# Designing a minibinder against a Mycobacteriales antitoxin

The target was an antitoxin Xre/MbcA/ParS-like toxin-binding domain-containing protein from Mycobacteriales, possibly a single domain of it.

Target sequence: MAADDPLSQQRVLFLADVFSRAQLAKWIGVSPSQTSRWASGEERPGPAAAPALIDLEHVYSRARLVWGGDSARIWMESANAFLGGARPLDVLLTDGPARVLQALDAEMWGGAA

Its site comprised loop residues D5, P6 and L7 and helical residues Q10, R11, F14, I54, E57, H58, S61, R62, R64, L65 and M108, mixing hydrophobic surfaces with polar and charged groups.

The starting minibinder had 64 residues: SYRELAKKMIKMAIEVMKKEPEIKKLLEEMLKKLENGEVPDEIIEEFLSKSFFNQIVFVMKYLS

Modelled complex:
């Protein structure tokens, strides 16, 4: 039995609390029932979904340090000029965290007041 | 500084893990060590290279 992520359930609960289970399921491309089983601990995210969940909590947690929870969520869902008008969330899910973390750094230098 | 960022991440982790008292206790120990300068820079850098929940797992292993 592979137990490579002892906090798998906690990661899902953290994200579902911020983005809701329904929205998280939609973004990852899985059913709401599957997300519920992850949150309950009945099932762990598979190799197709786990990297996206890790990327989401990585970027969100860093954004949360800058603005707090509600503003970080809004930032991730809002068109971003550094990303050419794309939403950080969409870039994250298609391209991974690197450009999104750069966009966050740009906000810290240019917009943090 | 990397040390100040690490402290901020640990403080967030303590809040998130408030319902996990054993993990919360380890996080509080790590915070105290960071505040006291007891964590080498290379450990801080390794910690910061990880995603948020993997940082928590890292602390659990580092203090075990």
């Amino acid at each position: 039995m592979a137990a490579d992520d002892p906090l798998s359930q906690q990661r899902v609960l953290f994200l579902a609390d911020v983005f809701s289970r329904a929205q998280l399921a939609k973004w990852i491309g899985v059913s709401p029932s599957q997300t519920s089983r992850w949150a309950s601990g009945e099932e762990r995210p598979g190799p197709a979904a786990a990297p996206a969940l890790i990327d989401l909590e990585h970027v969100y947690s860093r954004a949360r340090l800058v603005w707090g929870g509600d503003s970080a969520r809004i930032w991730m869902e809002s068109a971003n000029a550094f990303l050419g008008g794309a939403r950080p969330l969409d870039v994250l899910l298609t391209d991974g965290p690197a450009r999104v973390l750069q966009a966050l750094d740009a906000e810290m230098w240019g917009g943090a007041a | 500084s990397y040390r100040e960022l690490a402290k901020k991440m640990i403080k967030m982790a303590i809040e998130v893990m408030k319902k996990e008292p054993e993990i919360k206790k380890l996080l509080e120990e790590m915070l105290k060590k960071l505040e006291n300068g007891e964590v080498p820079d290379e450990i801080i850098e390794e910690f910061l290279s990880k995603s948020f929940f993997n940082q928590i797992v890292f602390v659990m292993k580092y203090l075990s």

All structures and binding outcomes here were computed rather than measured. Each round was compared with the parent sequence, the best design up to that point.

## Round 1: positions 51 and 54

Replacing S with H at position 51 and N with K at position 54 sharply reduced predicted binding. The binder's loop residue S51 had hydrogen-bonded to target E57 and rested against H58, while its N54, in helix 4, had hydrogen-bonded to target R11. The variant could not be placed reliably. Histidine may have crowded the loop, or lysine may have repelled the arginine.

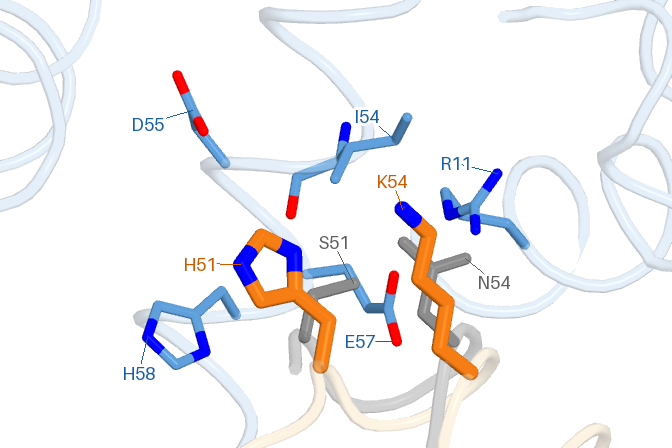
S to H at position 51 and N to K at position 54, with old side chains gray, new ones orange, and target residues including R11, E57 and H58 blue. Throughout, dashed lines are the polar contacts of just the one model drawn; some don't hold up in repeat predictions, and the text doesn't count them.

## Round 2: position 42

The binder with E to L at position 42 was predicted to grip the target about as tightly as the parent sequence. Neither side chain made lasting contact from this helix 3 position, which probably explained the tolerance. The replacement was not kept.

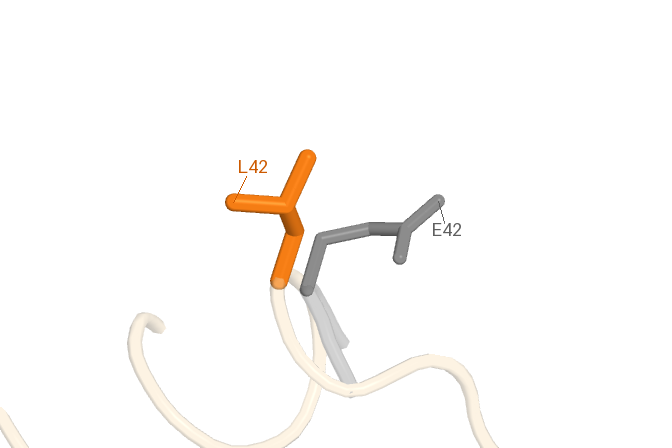
E to L at position 42, with no target residue close enough to draw.

## Round 3: positions 20 and 53

With E to D at position 20 and F to Y at position 53 in place, predicted binding fell. The shorter acid lost the binder loop's glancing contact with target Q10. In helix 4, tyrosine retained phenylalanine's contacts with target L7, Q10, R11, F14 and E57. Its hydroxyl may have been costly to bury, but neither replacement was tested alone.

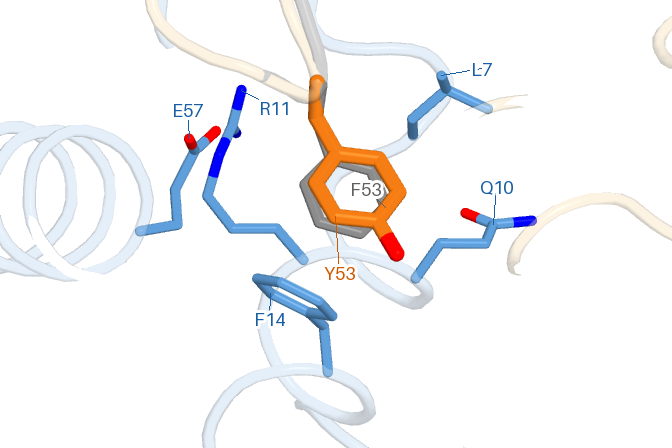
F to Y at position 53, beside target L7, Q10, R11, F14 and E57.

## Round 4: positions 20 and 52

What E to I at position 20 and F to Y at position 52 did was greatly reduce modelled binding. The binder's E20 had grazed target Q10, and its F52, in helix 4, had lain against target F14 and S61. No dependable complex emerged. The added hydroxyl perhaps lacked room, although the loop replacement could also have contributed.

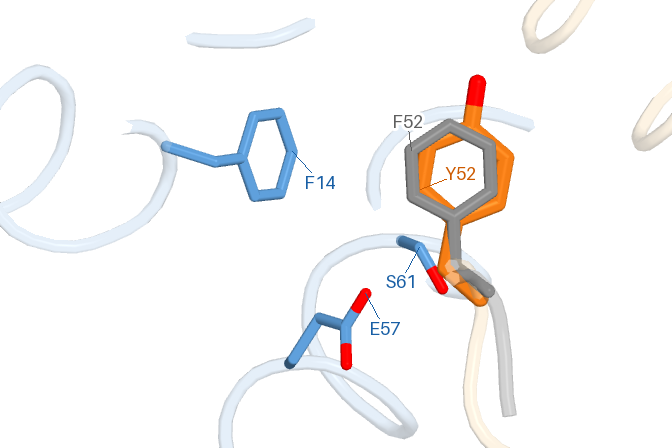
F to Y at position 52, beside target F14, E57 and S61.

## Round 5: position 12

The form with M to L at position 12 was expected to hold the target about as tightly as before. From helix 1, both side chains touched target S61, R64 and L65, suggesting that leucine was an adequate hydrophobic substitute. The parent sequence kept methionine.

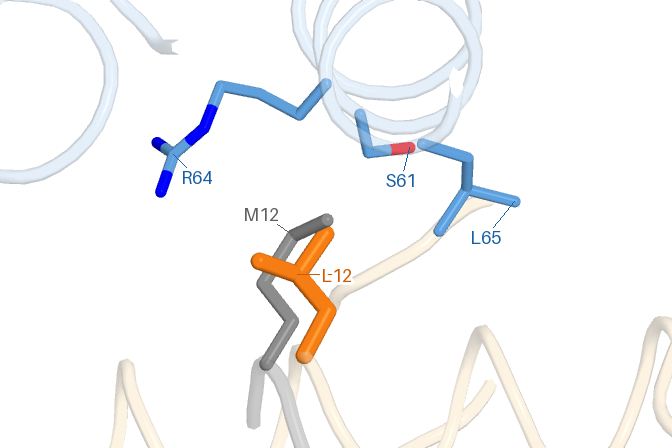
M to L at position 12, beside target S61, R64 and L65.

## Round 6: position 9

With M to I at position 9, computed binding fell. Methionine had reached target R62 and L65 from helix 1, whereas isoleucine met only L65. The shorter, branched side chain apparently could not span both.

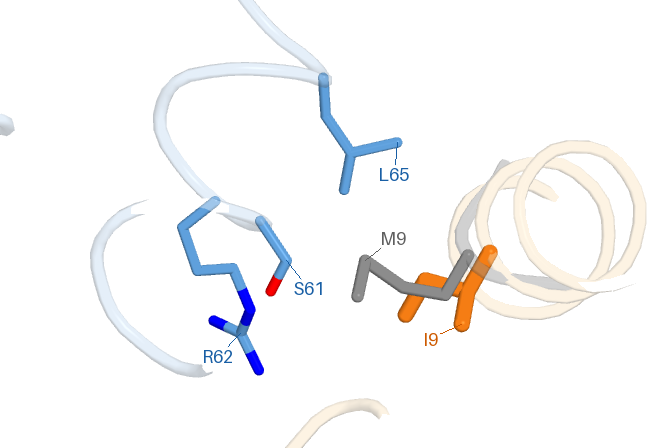
M to I at position 9, beside target S61, R62 and L65.

## Round 7: position 5

Changing L to F at position 5 boosted predicted binding. Leucine, in helix 1, had only brushed target R62 and L65. Phenylalanine settled against both and reached M108, probably because its ring filled more of the gap. The binder's K50 also gained a backbone hydrogen bond to target R62. This variant became the parent sequence.

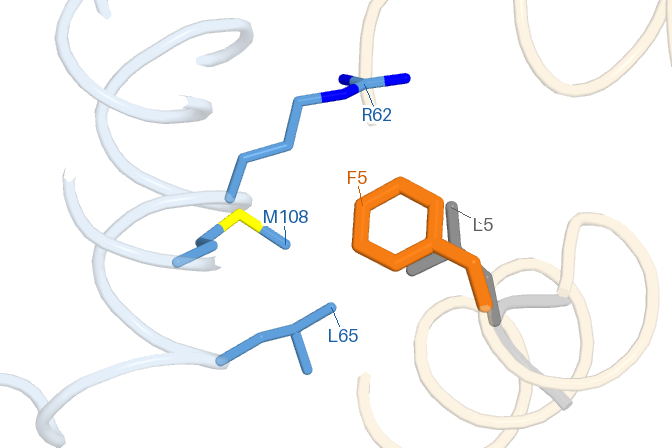
L to F at position 5, beside target R62, L65 and M108.

## Round 8: position 51

The binder carrying S to N at position 51 was predicted to grip less tightly. Asparagine hydrogen-bonded to target H58 instead of E57, and the backbones of binder L48 and K50 lost their hydrogen bonds to target R62. The larger side chain may have shifted the loop.

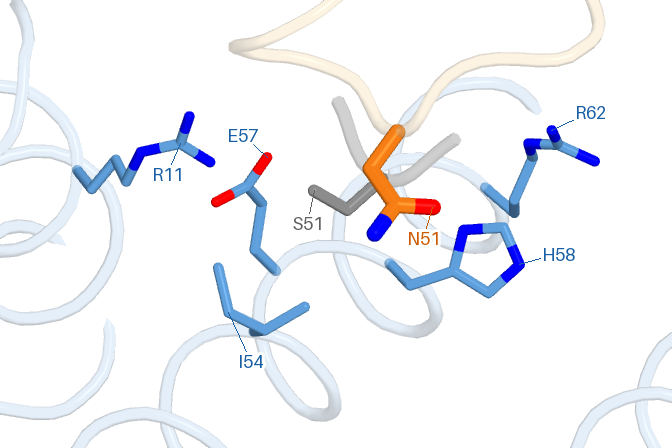
S to N at position 51, beside target E57, H58 and R62.

## Round 9: position 53

With F to L at position 53, predicted binding fell steeply. The ring had nestled among target L7, Q10, R11, F14 and E57, and without it the binder's placement was uncertain. Hydrophobicity alone seemed insufficient for a spot that accommodated a broad, flat ring.

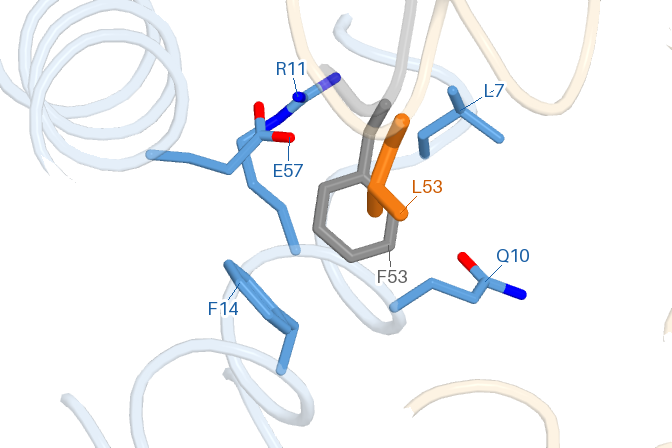
F to L at position 53, beside target L7, Q10, R11, F14 and E57.

## Round 10: position 50

What K to A at position 50 did was cut computed binding severely. This loop position lost its hydrogen bond to target R62 and made no other stable contact. That bond came from the backbone, which alanine also has, so the contacts did not fully explain the loss.

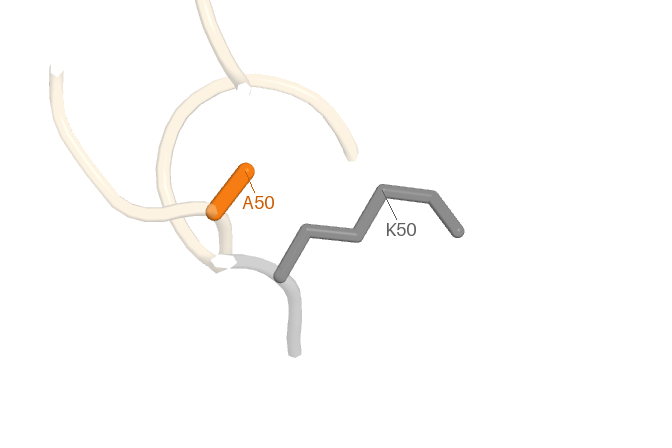
K to A at position 50, with no target residue close enough to draw.

## Round 11: positions 12 and 53

The form with M to L at position 12 and F to V at position 53 was predicted to grip far less tightly. Its bound arrangement was unresolved. Since leucine had been tolerated in round 5, the likelier cause was valine, too small to cover the ring's patch around target L7 and F14.

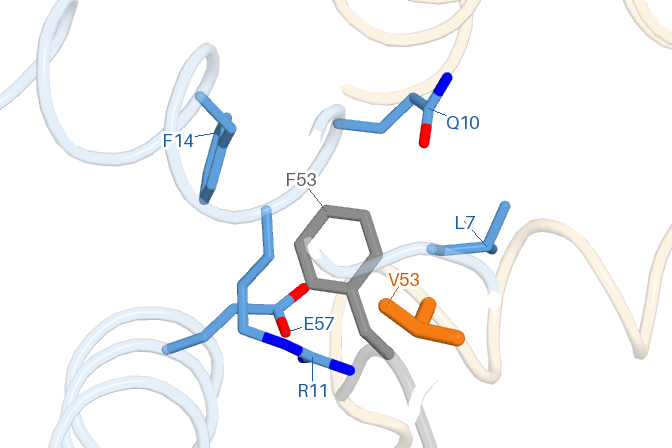
F to V at position 53, beside target L7, Q10, R11, F14 and E57.

## Round 12: position 52

With F to A at position 52 in place, modelled binding dropped sharply. The variant had no convincing position on the target. A methyl group presumably left a cavity where the ring had met target F14 and S61.

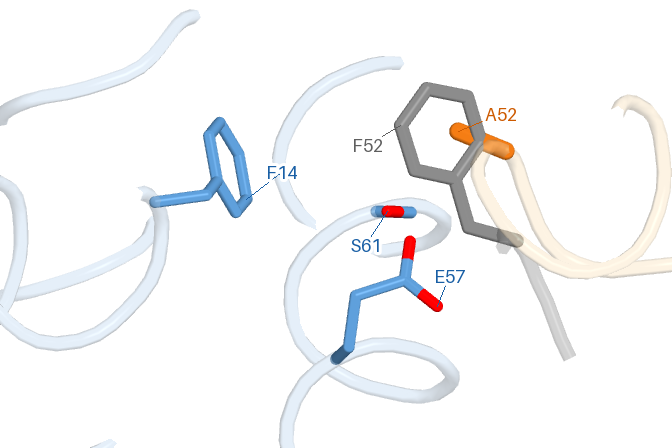
F to A at position 52, beside target F14, E57 and S61.

## Round 13: positions 12 and 55

Together, M to V at position 12 and Q to E at position 55 greatly reduced predicted binding. Methionine had covered target S61, R64 and L65, while glutamine, in helix 4, had skimmed target R62. No reliable complex remained. Valine may have been too short, but its effect could not be separated from that of the new charge.

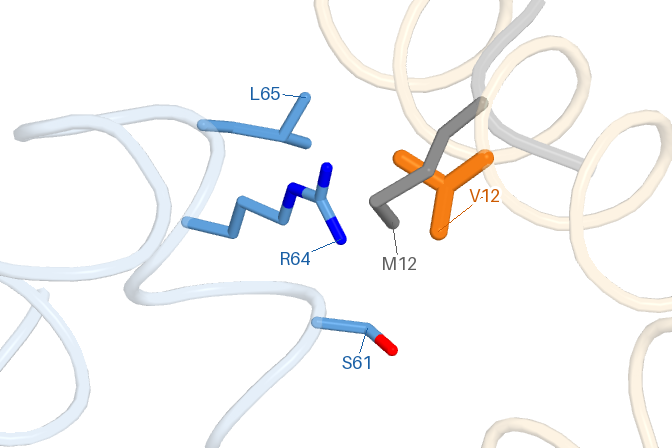
M to V at position 12, beside target S61, R64 and L65.

## Round 14: position 51

The binder with S to Y at position 51 was expected to hold on far less tightly. It could not be positioned with confidence. Tyrosine was probably too bulky for serine's place beside target H58, with its hydroxyl too far out to reproduce the bond to target E57.

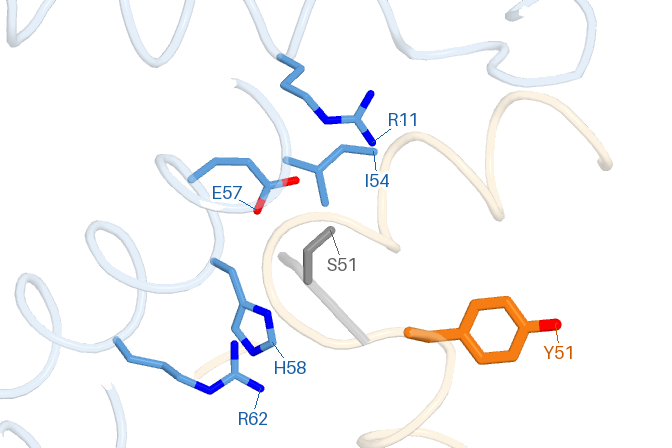
S to Y at position 51, laid onto the earlier design's pose, beside target E57, H58 and R62.

## Round 15: positions 5 and 57

With F to Y at position 5 and V to I at position 57, predicted binding rose. Tyrosine kept contact with target L65 and M108 but not R62. Isoleucine, in helix 4, met target P6 and L7 as valine had, perhaps more snugly given its extra carbon. The contacts did not reveal which replacement helped, and both entered the parent sequence.

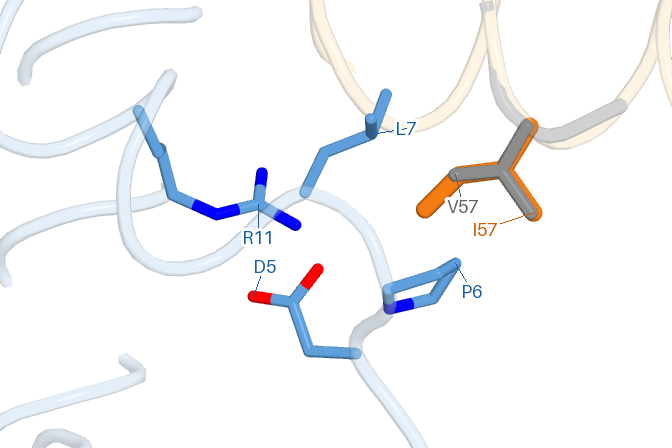
V to I at position 57, beside target D5, P6, L7 and R11.

## Round 16: position 12

Changing M to I at position 12 reduced computed binding drastically. Methionine had lain across target S61, R64 and L65, but the variant's placement was unreliable. Unlike methionine and leucine, isoleucine and valine branch next to the backbone, a shape that may have fitted poorly here.

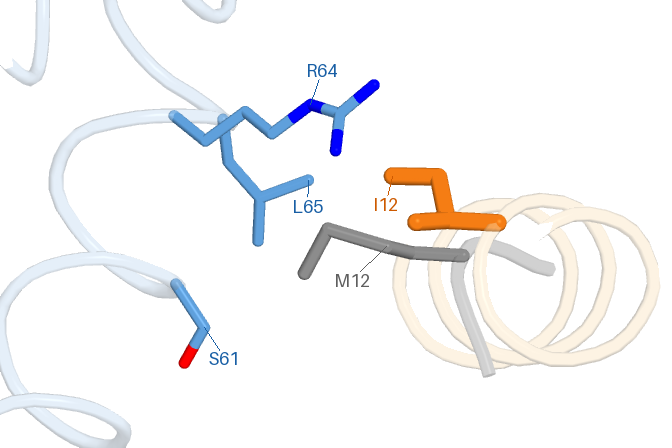
M to I at position 12, beside target S61, R64 and L65.

## Round 17: position 53

The form with F to W at position 53 had a far weaker predicted grip. No trustworthy complex was found. The double ring was probably too large for the space among target L7, Q10, R11, F14 and E57. Alongside the smaller replacements, this suggested a close fit to phenylalanine.

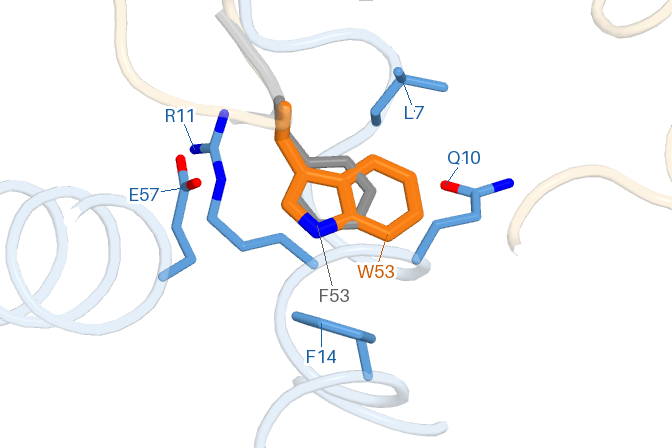
F to W at position 53, beside target L7, Q10, R11, F14 and E57.

## Round 18: positions 5 and 12

With Y to H at position 5 and M to L at position 12, predicted binding fell sharply. Histidine touched target R62 instead of L65 and M108, while leucine kept target S61 and R64 but lost L65. The backbone bond from binder K50 to target R62 also disappeared. The smaller, more polar histidine was the likelier cause, though leucine had been tested alone only in an earlier parent sequence.

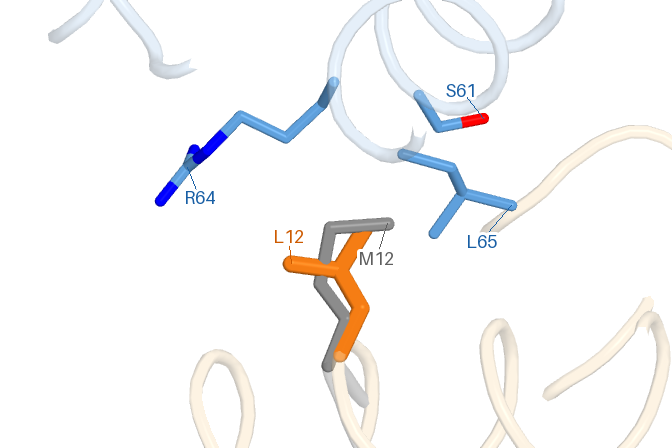
M to L at position 12, beside target S61, R64 and L65.

## Round 19: position 52

What F to L at position 52 did was reduce modelled binding. Leucine preserved the contacts with target F14 and S61 and the backbone bond to target E57. Binder Y5 and S51 gained hydrogen bonds to target R62 and R11, respectively, but binder M12 left target S61 and binder E20 lost its hydrogen bond to target Q10. Leucine seemed to fill the ring's space only partly.

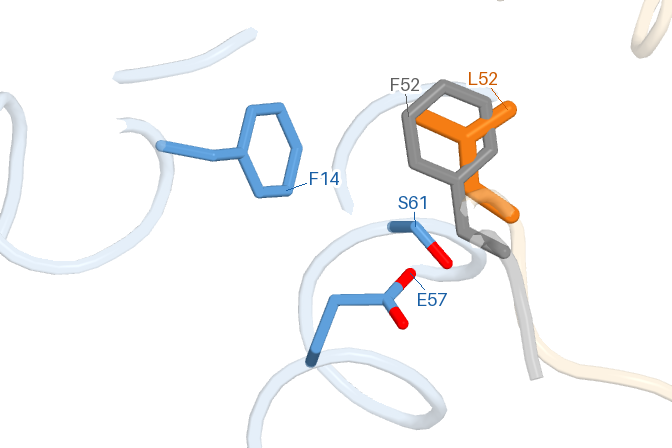
F to L at position 52, beside target F14, E57 and S61.

## The final design

The best design came from round 15 and carried L to Y at position 5 and V to I at position 57 relative to the start. It was predicted to bind better than the starting design, with a confidently modelled interface.

Final sequence: SYREYAKKMIKMAIEVMKKEPEIKKLLEEMLKKLENGEVPDEIIEEFLSKSFFNQIIFVMKYLS

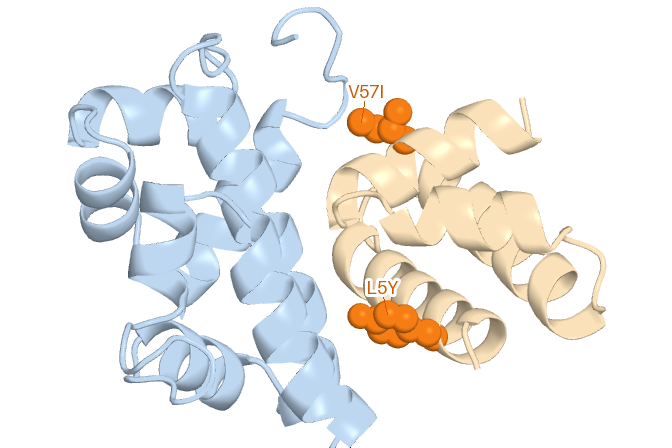
The final complex, with the target pale blue, the binder pale orange, and the changed side chains, binder Y5 and I57, as orange spheres.

## What this target wants from a binder

The predictions favored phenylalanine at binder positions 52 and 53, with both rings against target F14 and both backbones hydrogen-bonded to target E57. Beside them, they favored a small serine at position 51, also bonded to target E57, and lysine at position 50, whose backbone bonded to target R62. Binder N54 supplied a hydrogen bond to target R11, while hydrophobic I56 and I57 on the binder covered the target's loop around L7.

In helix 1, the predictions favored phenylalanine or tyrosine at position 5, reaching target L65 and M108, and flexible methionines at positions 9 and 12 around target L65. Leucine at position 12 was tolerated on its own, and binder Y5 and I57 were supported only as a pair.

The predictions argued against isoleucine at position 9, branching next to the backbone at position 12, alanine at position 50, larger residues at position 51, and shrinking or enlarging the rings at positions 52 and 53.